# Changing a minibinder against a putative HEPN domain protein

The target was a putative HEPN domain protein from bacteria.

Target sequence: MNRWRDWYSQGVRDLEKACLDAEEGYHEWACFTAQQAAEKVTKALALRVGVEVWGHSVREILQVVSERVHIPPAVMDAARILDLYYIPPRYPNGFPSGRPADYFTRRESEEALRAARTILAFCEGVLSGERDA

Starting minibinder: MEKITTKEFREKALKKLKGNEKAADEVVELMKKYYDKFPKEIEKNRAELKEIMKKHFGDDAEDYLLIMMTLFIIYKGYIKDQ

Here is the predicted structure of the unmutated complex.
């Protein structure tokens, strides 16, 4: 059973939550959740176009998807940005002192949200047939 | 992402709504209503959108709801005349 729609809809819901987290000042959560949204929607795209992907790197997932679909440079750039937000927002040990909440600001969450929107718009376009593969 | 106009947003919505002009008008009015209230009022936004989709598409409403919510989240902050 191809479950690409479940992956896609959860990814959209993750991005809804990321927007809320950023609005409420939880910028580290917004960055992480934006990466999670992109990971899920790109996995949905992979399932839809019939390639197997694993792991959490949005960039690596899109690299495999690129075997079936042209990936614009701006979309790959967004993926690279989001990969930076997979680990550091979650754990203090990536910082010399303090916690993720001390380091992540609106600047980072706005960047993450813009990147996730870029990924979602691309995936939506391919899934609806509005973009060439 | 490039910003779009409200007219361009309506055209994208209309295409997804299979040319249903009245549904597209109602979706655009709802987008305007919630543009500055998204994401905090997202569940209220979703509930009103669901009623619009039920009105126009019946049993297919959940599919159209997902599509319209996707458009709202993609273009939050990217509709230049809002």
């Amino acid at each position: 059973m191809n479950r690409w729609r479940d992956w896609y809809s959860q990814g959209v819901r993750d991005l809804e939550k990321a927007c809320l987290d950023a609005e409420e000042g939880y910028h580290e959560w917004a960055c992480f959740t934006a990466q999670q949204a992109a990971e899920k929607v790109t996995k949905a795209l992979a399932l839809r176009v019939g390639v197997e992907v694993w792991g959490h790197s949005v960039r690596e997932i899109l690299q495999v998807v690129s075997e079936r679909v042209h990936i614009p440079p701006a979309v790959m750039d967004a993926a690279r940005i989001l990969d930076l937000y997979y680990i550091p927002p979650r754990y203090p040990n990536g910082f010399p002192s303090g916690r993720p909440a001390d380091y992540f600001t609106r600047r980072e969450s706005e960047e993450a949200l813009r990147a996730a929107r870029t990924i979602l718009a691309f995936c939506e376009g391919v899934l609806s047939g509005e973009r060439d593969a | 992402m490039e910003k779009i106009t409200t007219k361009e947003f309506r055209e994208k919505a209309l295409k997804k709504l299979k040319g249903n002009e009245k549904a597209a008008d109602e979706v655009v009015e709802l987008m305007k209503k919630y543009y500055d209230k998204f994401p905090k009022e997202i569940e209220k936004n979703r509930a009103e959108l669901k009623e619009i989709m039920k009105k126009h598409f019946g049993d297919d409403a959940e599919d159209y709801l997902l599509i319209m919510m996707t458009l709202f989240i993609i273009y939050k902050g990217y509709i230049k005349d809002q």

Nothing here was measured: every structure and every effect on binding came from computational prediction.

## The binder's N-terminus and helix 1

The first step changed methionine 1 to arginine and lysine 16 to asparagine. Met1 had rested against the target's Arg117 and Thr118, while Lys16 had formed salt bridges with its Glu124 and Glu130 and a hydrogen bond to its Ser128. Applied to the starting design, the pair was predicted to disfavor binding strongly. No reliable pose emerged, and the starting design remained the parent, the design on which further changes were made. A positive charge beside Arg117 and the loss of one near the glutamates were both plausible, inseparable causes.

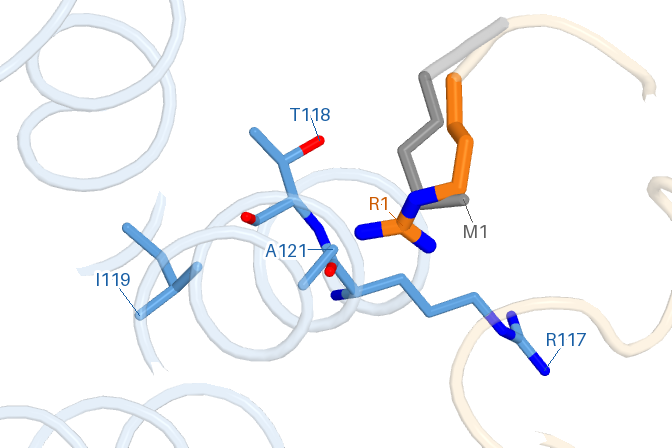
Methionine 1 to arginine, overlaid on the parent's pose near target Arg117 and Thr118, with the old side chain gray, the new one orange and target residues blue. In every panel, a dashed line is a polar contact in that particular model; the description keeps to bonds found in a majority of the models.

## Helix 4 and the target's glutamate patch

Next came leucine 66 to aspartate, in the binder's helix 4, where the leucine had lain against target Ser9. Predicted affinity after the change was reduced, and the parent was kept. Asp66 touched the target's Tyr8 and Ser9 and hydrogen-bonded to the serine, but the binder's Met1 and Lys76 lost their packing against target Arg117. The new bond may not have repaid the cost of stripping water from a carboxylate.

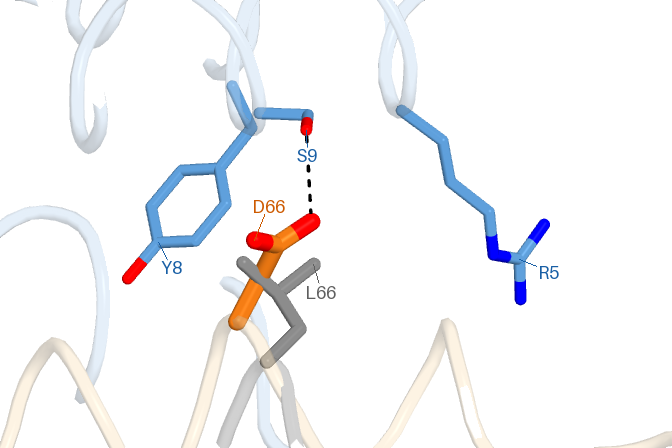
Leucine 66 to aspartate, with target Arg5, Tyr8 and Ser9.

The third step changed isoleucine 73 to leucine. This helix 4 residue had nestled against the target's Leu15, Glu16 and Cys19, with a backbone hydrogen bond to its Arg117. The prediction was a steep decline from the parent, with no trustworthy pose, so the change was dropped. Leucine matches isoleucine in size but branches one carbon farther from the backbone, suggesting that shape mattered here.

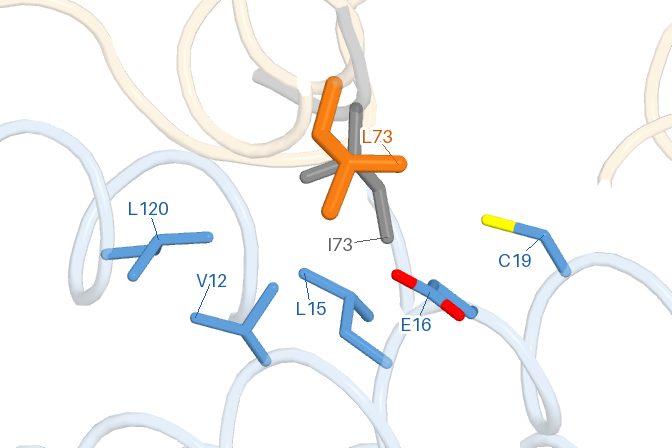
Isoleucine 73 to leucine, overlaid on the parent's pose among target Val12, Leu15, Glu16, Cys19 and Leu120.

The fourth step changed isoleucine 73 to tryptophan, at the same site against target Leu15, Glu16 and Cys19. This was predicted to disfavor binding heavily, and Ile73 stayed. The binder could not be placed with confidence, probably because the broad indole ring did not fit the space.

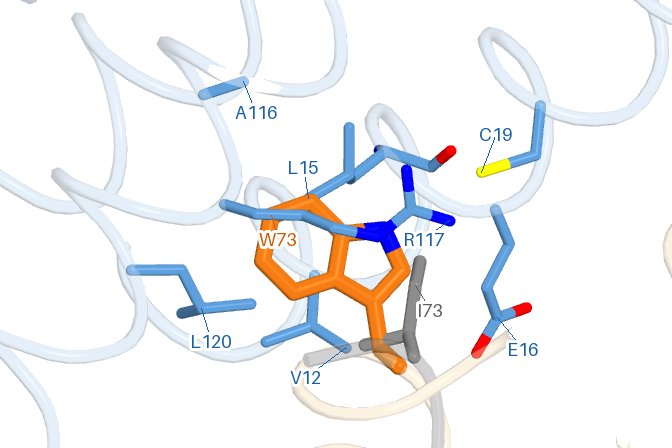
Isoleucine 73 to tryptophan, overlaid on the parent's pose near target Leu15, Glu16, Cys19 and Arg117.

The fifth step combined lysine 16 to arginine with threonine 70 to serine. Lys16 had bonded to the target's Glu124, Glu130 and Ser128, and Thr70, in helix 4, had leaned on its Leu120. Modelled affinity improved, and this design became the parent. Arg16 kept the salt bridge to Glu124, Ser70 hydrogen-bonded to target Tyr8, and the binder's Glu43 gained a salt bridge to target Arg13. Arginine pairs well with carboxylates, and shedding threonine's methyl group may have let the hydroxyl reach Tyr8, but neither change could be credited alone.

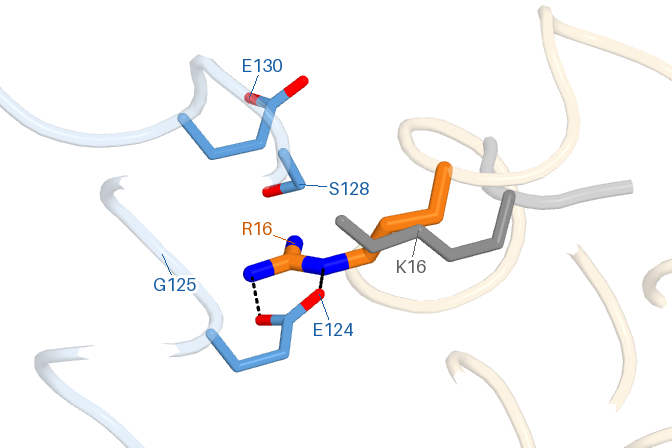
Lysine 16 to arginine, with target Glu124, Gly125, Ser128 and Glu130.

## The loop before helix 3 and the surrounding helices

The sixth step changed proline 39 to leucine, in a binder loop that had pressed this proline against the target's Cys19, Leu20 and Glu23. Computed affinity fell far below the parent's, and the change was discarded. No dependable pose was found. Proline's ring restricts the backbone, so it may have held the loop in shape while also supplying a compact nonpolar surface.

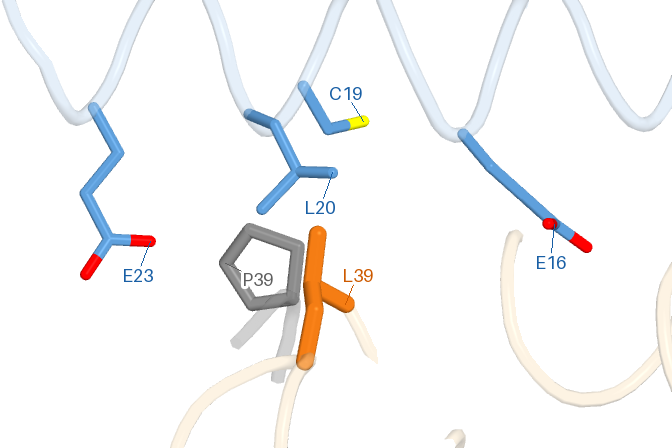
Proline 39 to leucine, overlaid on the parent's pose beside target Cys19, Leu20 and Glu23.

Then came leucine 71 to asparagine, at a helix 4 position that had only grazed target Glu124. The change was predicted to disfavor binding sharply, gave no credible pose and was not kept. So slight a contact did not explain this. Perhaps the leucine supported the binder's own fold, a role that a polar side chain would fill poorly.

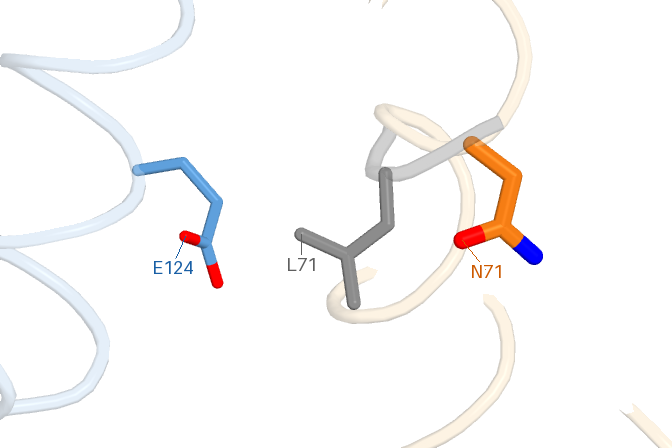
Leucine 71 to asparagine, overlaid on the parent's pose near target Glu124.

The eighth step changed methionine 31 to phenylalanine, in the binder's helix 2, where the methionine had made no consistent contact with the target. Expected affinity was reduced, so the parent stood. Phe31 also stayed clear of the target, yet the pose shifted. The binder's Glu43 and Asp63 lost salt bridges to target Arg13 and Arg5, respectively, and its Ile73 lost the backbone bond to target Arg117. The rigid ring may have disturbed how the binder's helices fitted together.

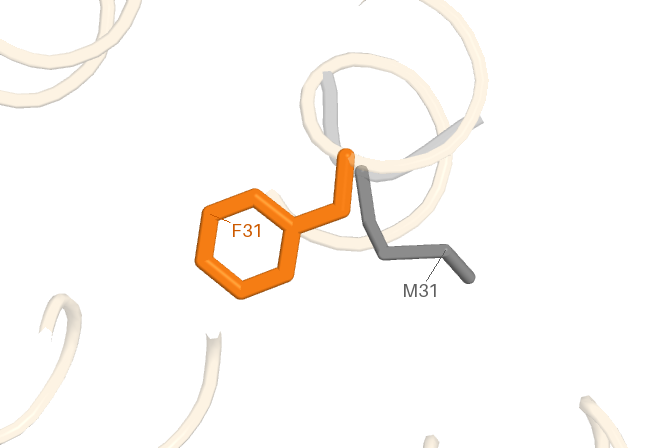
Methionine 31 to phenylalanine, with the old binder overlaid on the new pose and no target residue near enough to draw.

The ninth step paired arginine 16 to asparagine with tyrosine 78 to histidine. Arg16 had formed a salt bridge with target Glu124, and Tyr78, in the binder's C-terminal loop, had lain against target Arg117. The prediction showed a large decline from the parent, without a reliable pose, and both changes were dropped. Short, neutral asparagine cannot form that salt bridge, which might also have explained the first step, though it was never tested alone.

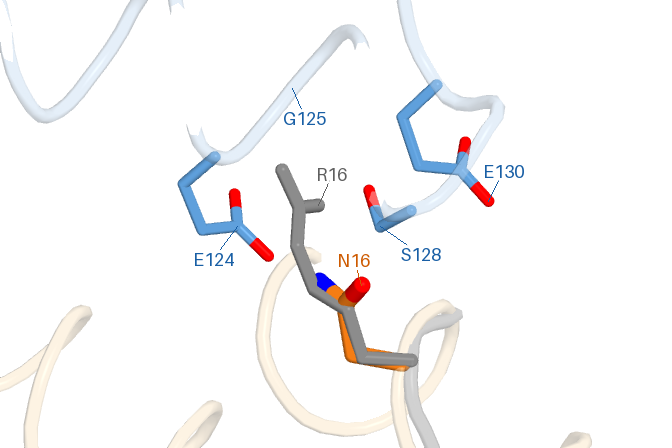
Arginine 16 to asparagine, overlaid on the parent's pose near target Glu124, Ser128 and Glu130.

The tenth step changed proline 39 to isoleucine, in the loop facing target Cys19, Leu20 and Glu23. This was predicted to disfavor binding strongly, and the parent was retained. Again the pose was uncertain, suggesting that another hydrophobic side chain, however branched, could not stand in for the ring.

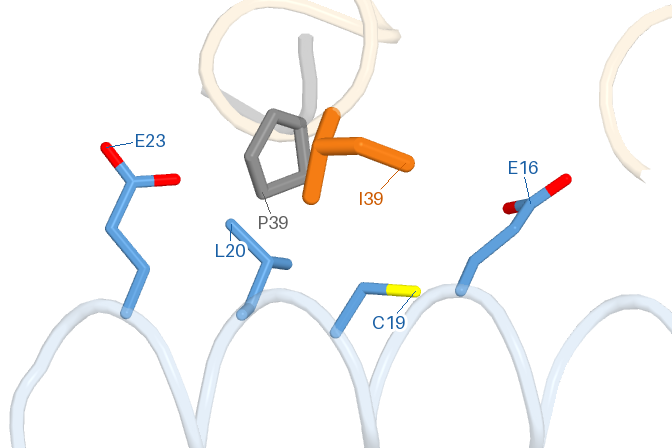
Proline 39 to isoleucine, overlaid on the parent's pose with target Glu16, Cys19, Leu20 and Glu23.

## The binder's C-terminal region and its loops

The eleventh step made two changes, isoleucine 74 to threonine and tyrosine 78 to proline. Ile74, in helix 4, had covered the target's Leu120, Ala121 and Glu124, while Tyr78 had touched its Arg117. Predicted affinity was reduced, and neither change went forward. Thr74 kept only Ala121, and Pro78 had no lasting target contact. The smaller, polar threonine probably covered this largely nonpolar patch less well, although the proline could also have contributed.

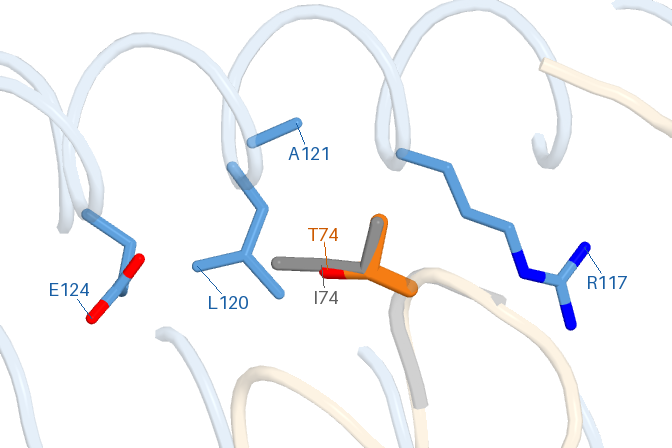
Isoleucine 74 to threonine, with target Arg117, Leu120, Ala121 and Glu124.

The twelfth step changed proline 39 to glutamine, opposite the target's Cys19, Leu20 and Glu23. Modelled affinity dropped far below the parent's, so the proline stayed. No convincing pose formed. A flexible polar side chain presumably offered neither the backbone restraint nor the compact surface of proline.

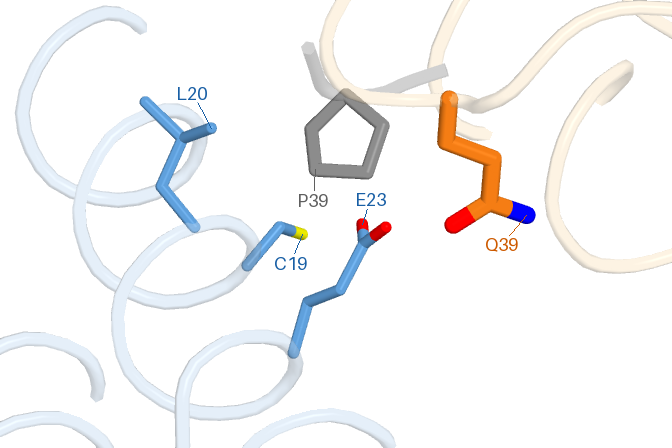
Proline 39 to glutamine, overlaid on the parent's pose beside target Cys19, Leu20 and Glu23.

Next, tyrosine 78 to leucine replaced the ring that had rested on target Arg117. The change was predicted to favor binding and was carried forward in a new parent. Leu78 only brushed Arg117, but the binder's Lys76 gained a backbone hydrogen bond to that arginine, and their positive charges were no longer close. The binder's Ile73 also reached target Leu120, while its Glu43 lost the salt bridge to target Arg13. Leucine may have let the loop settle differently, with the benefit arising through its neighbors.

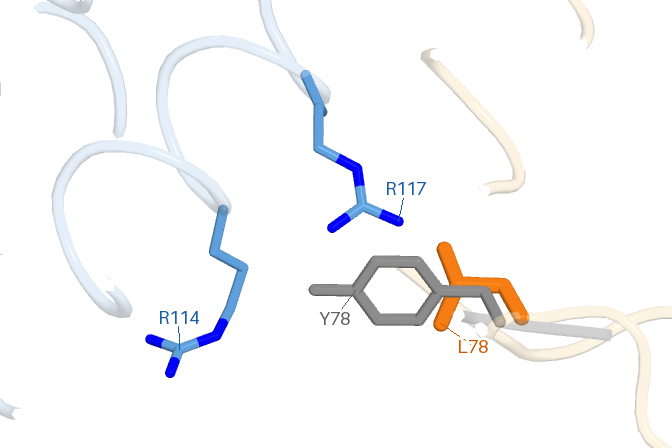
Tyrosine 78 to leucine, with target Arg114 and Arg117.

## Helix 4 and the loop before helix 3

The fourteenth step changed leucine 65 to threonine, at a helix 4 position with no persistent target contact. Computed affinity improved, and this design became the parent. Thr65 made no regular contact with the target either, so the contacts did not explain the gain.

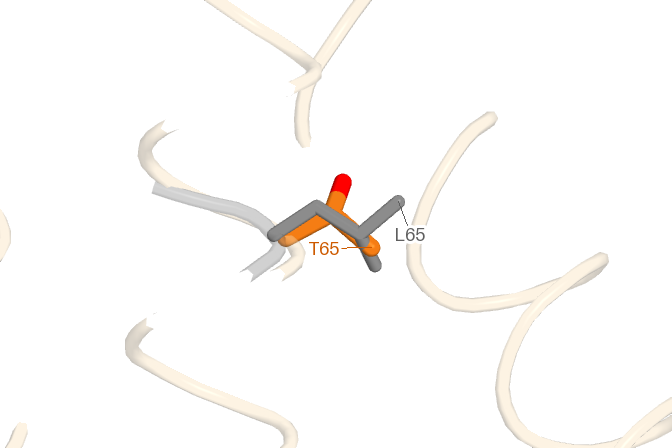
Leucine 65 to threonine, with no target residue close enough to be drawn.

The fifteenth step changed lysine 40 to valine. This loop lysine had lain along target Glu23 and formed a salt bridge with target Glu24. The prediction showed no real departure from the parent, which was kept. Val40 still touched Glu23, but the salt bridge was gone, as was the packing of the binder's Ile74 against target Glu124. The bridge probably contributed little, as is common for charge pairs exposed to water.

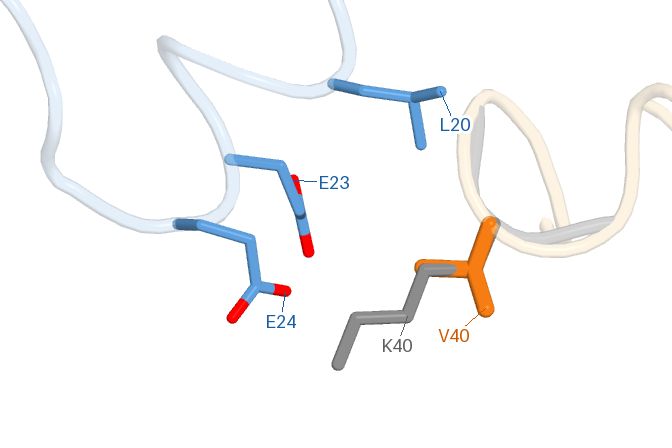
Lysine 40 to valine, with target Leu20, Glu23 and Glu24.

Then proline 39 to alanine put a small side chain where the ring had met target Cys19, Leu20 and Glu23. It was predicted to disfavor binding severely, yielded no trustworthy pose and was set aside. Since alanine fared as poorly as the larger replacements, crowding alone was an unlikely explanation, and proline's particular geometry a better one.

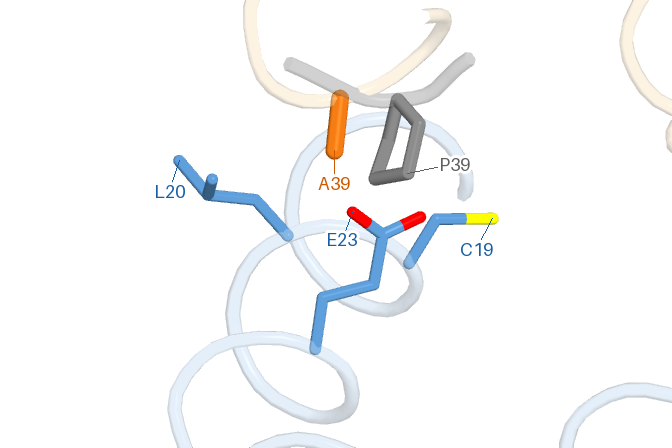
Proline 39 to alanine, overlaid on the parent's pose near target Cys19, Leu20 and Glu23.

The seventeenth step changed isoleucine 73 to valine. In this parent, Ile73 had touched the target's Leu15, Glu16 and Leu120 and made a backbone hydrogen bond to its Arg117. Predicted affinity was essentially unchanged, and the parent was retained. Val73 touched only Leu15, and the binder's Ile74 and Lys76 lost their backbone bonds to Arg117, though its Glu43 regained the salt bridge to target Arg13. Valine, like isoleucine, branches at the beta carbon, which may explain why it was tolerated when leucine and tryptophan were not.

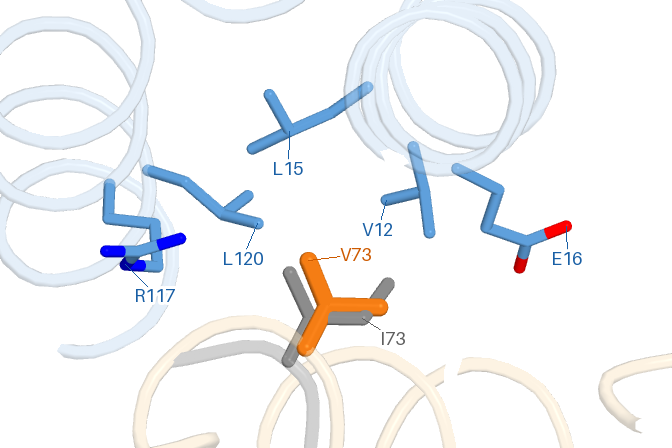
Isoleucine 73 to valine, with target Val12, Leu15, Glu16, Arg117 and Leu120.

## The whole interface

The best design came from the fourteenth step and carried lysine 16 to arginine, leucine 65 to threonine, threonine 70 to serine and tyrosine 78 to leucine. It was predicted to bind far better than the starting design, with a confidently modelled interface.

Final minibinder: MEKITTKEFREKALKRLKGNEKAADEVVELMKKYYDKFPKEIEKNRAELKEIMKKHFGDDAEDYTLIMMSLFIIYKGLIKDQ

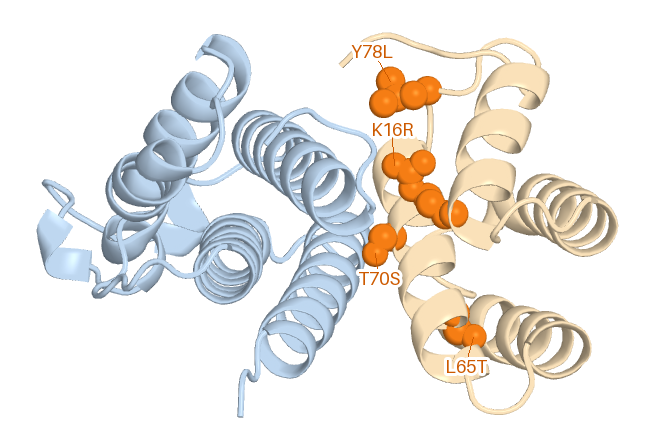
The whole final complex, with the target pale blue, the binder pale orange and the side chains that differ from the start shown as orange spheres.

The predictions favored a binder that met the target's nonpolar patches with closely matched shapes. That meant proline at binder position 39 against target Cys19, Leu20 and Glu23, and isoleucine or valine at 73 against target Leu15. Leucine was preferred to aspartate at 66, beside target Tyr8, Ser9 and Val12. Less certainly, they favored isoleucine at 74 over target Leu120 and Ala121.

Among polar contacts, they favored arginine at binder position 16, facing target Glu124, together with serine at 70, bonding to target Tyr8. Leucine was preferred to tyrosine at 78, near the backbone bonds to target Arg117, and threonine to leucine at 65. The best design also paired its Arg46 and Asp63 with target Glu16 and Arg5, respectively, though neither was varied, while the charge on its Lys40 appeared dispensable.

The changes to avoid, by these predictions, were replacing the binder's Pro39, putting leucine or tryptophan at 73, aspartate at 66, asparagine at 71 or phenylalanine at 31, and probably removing the positive charge at 16.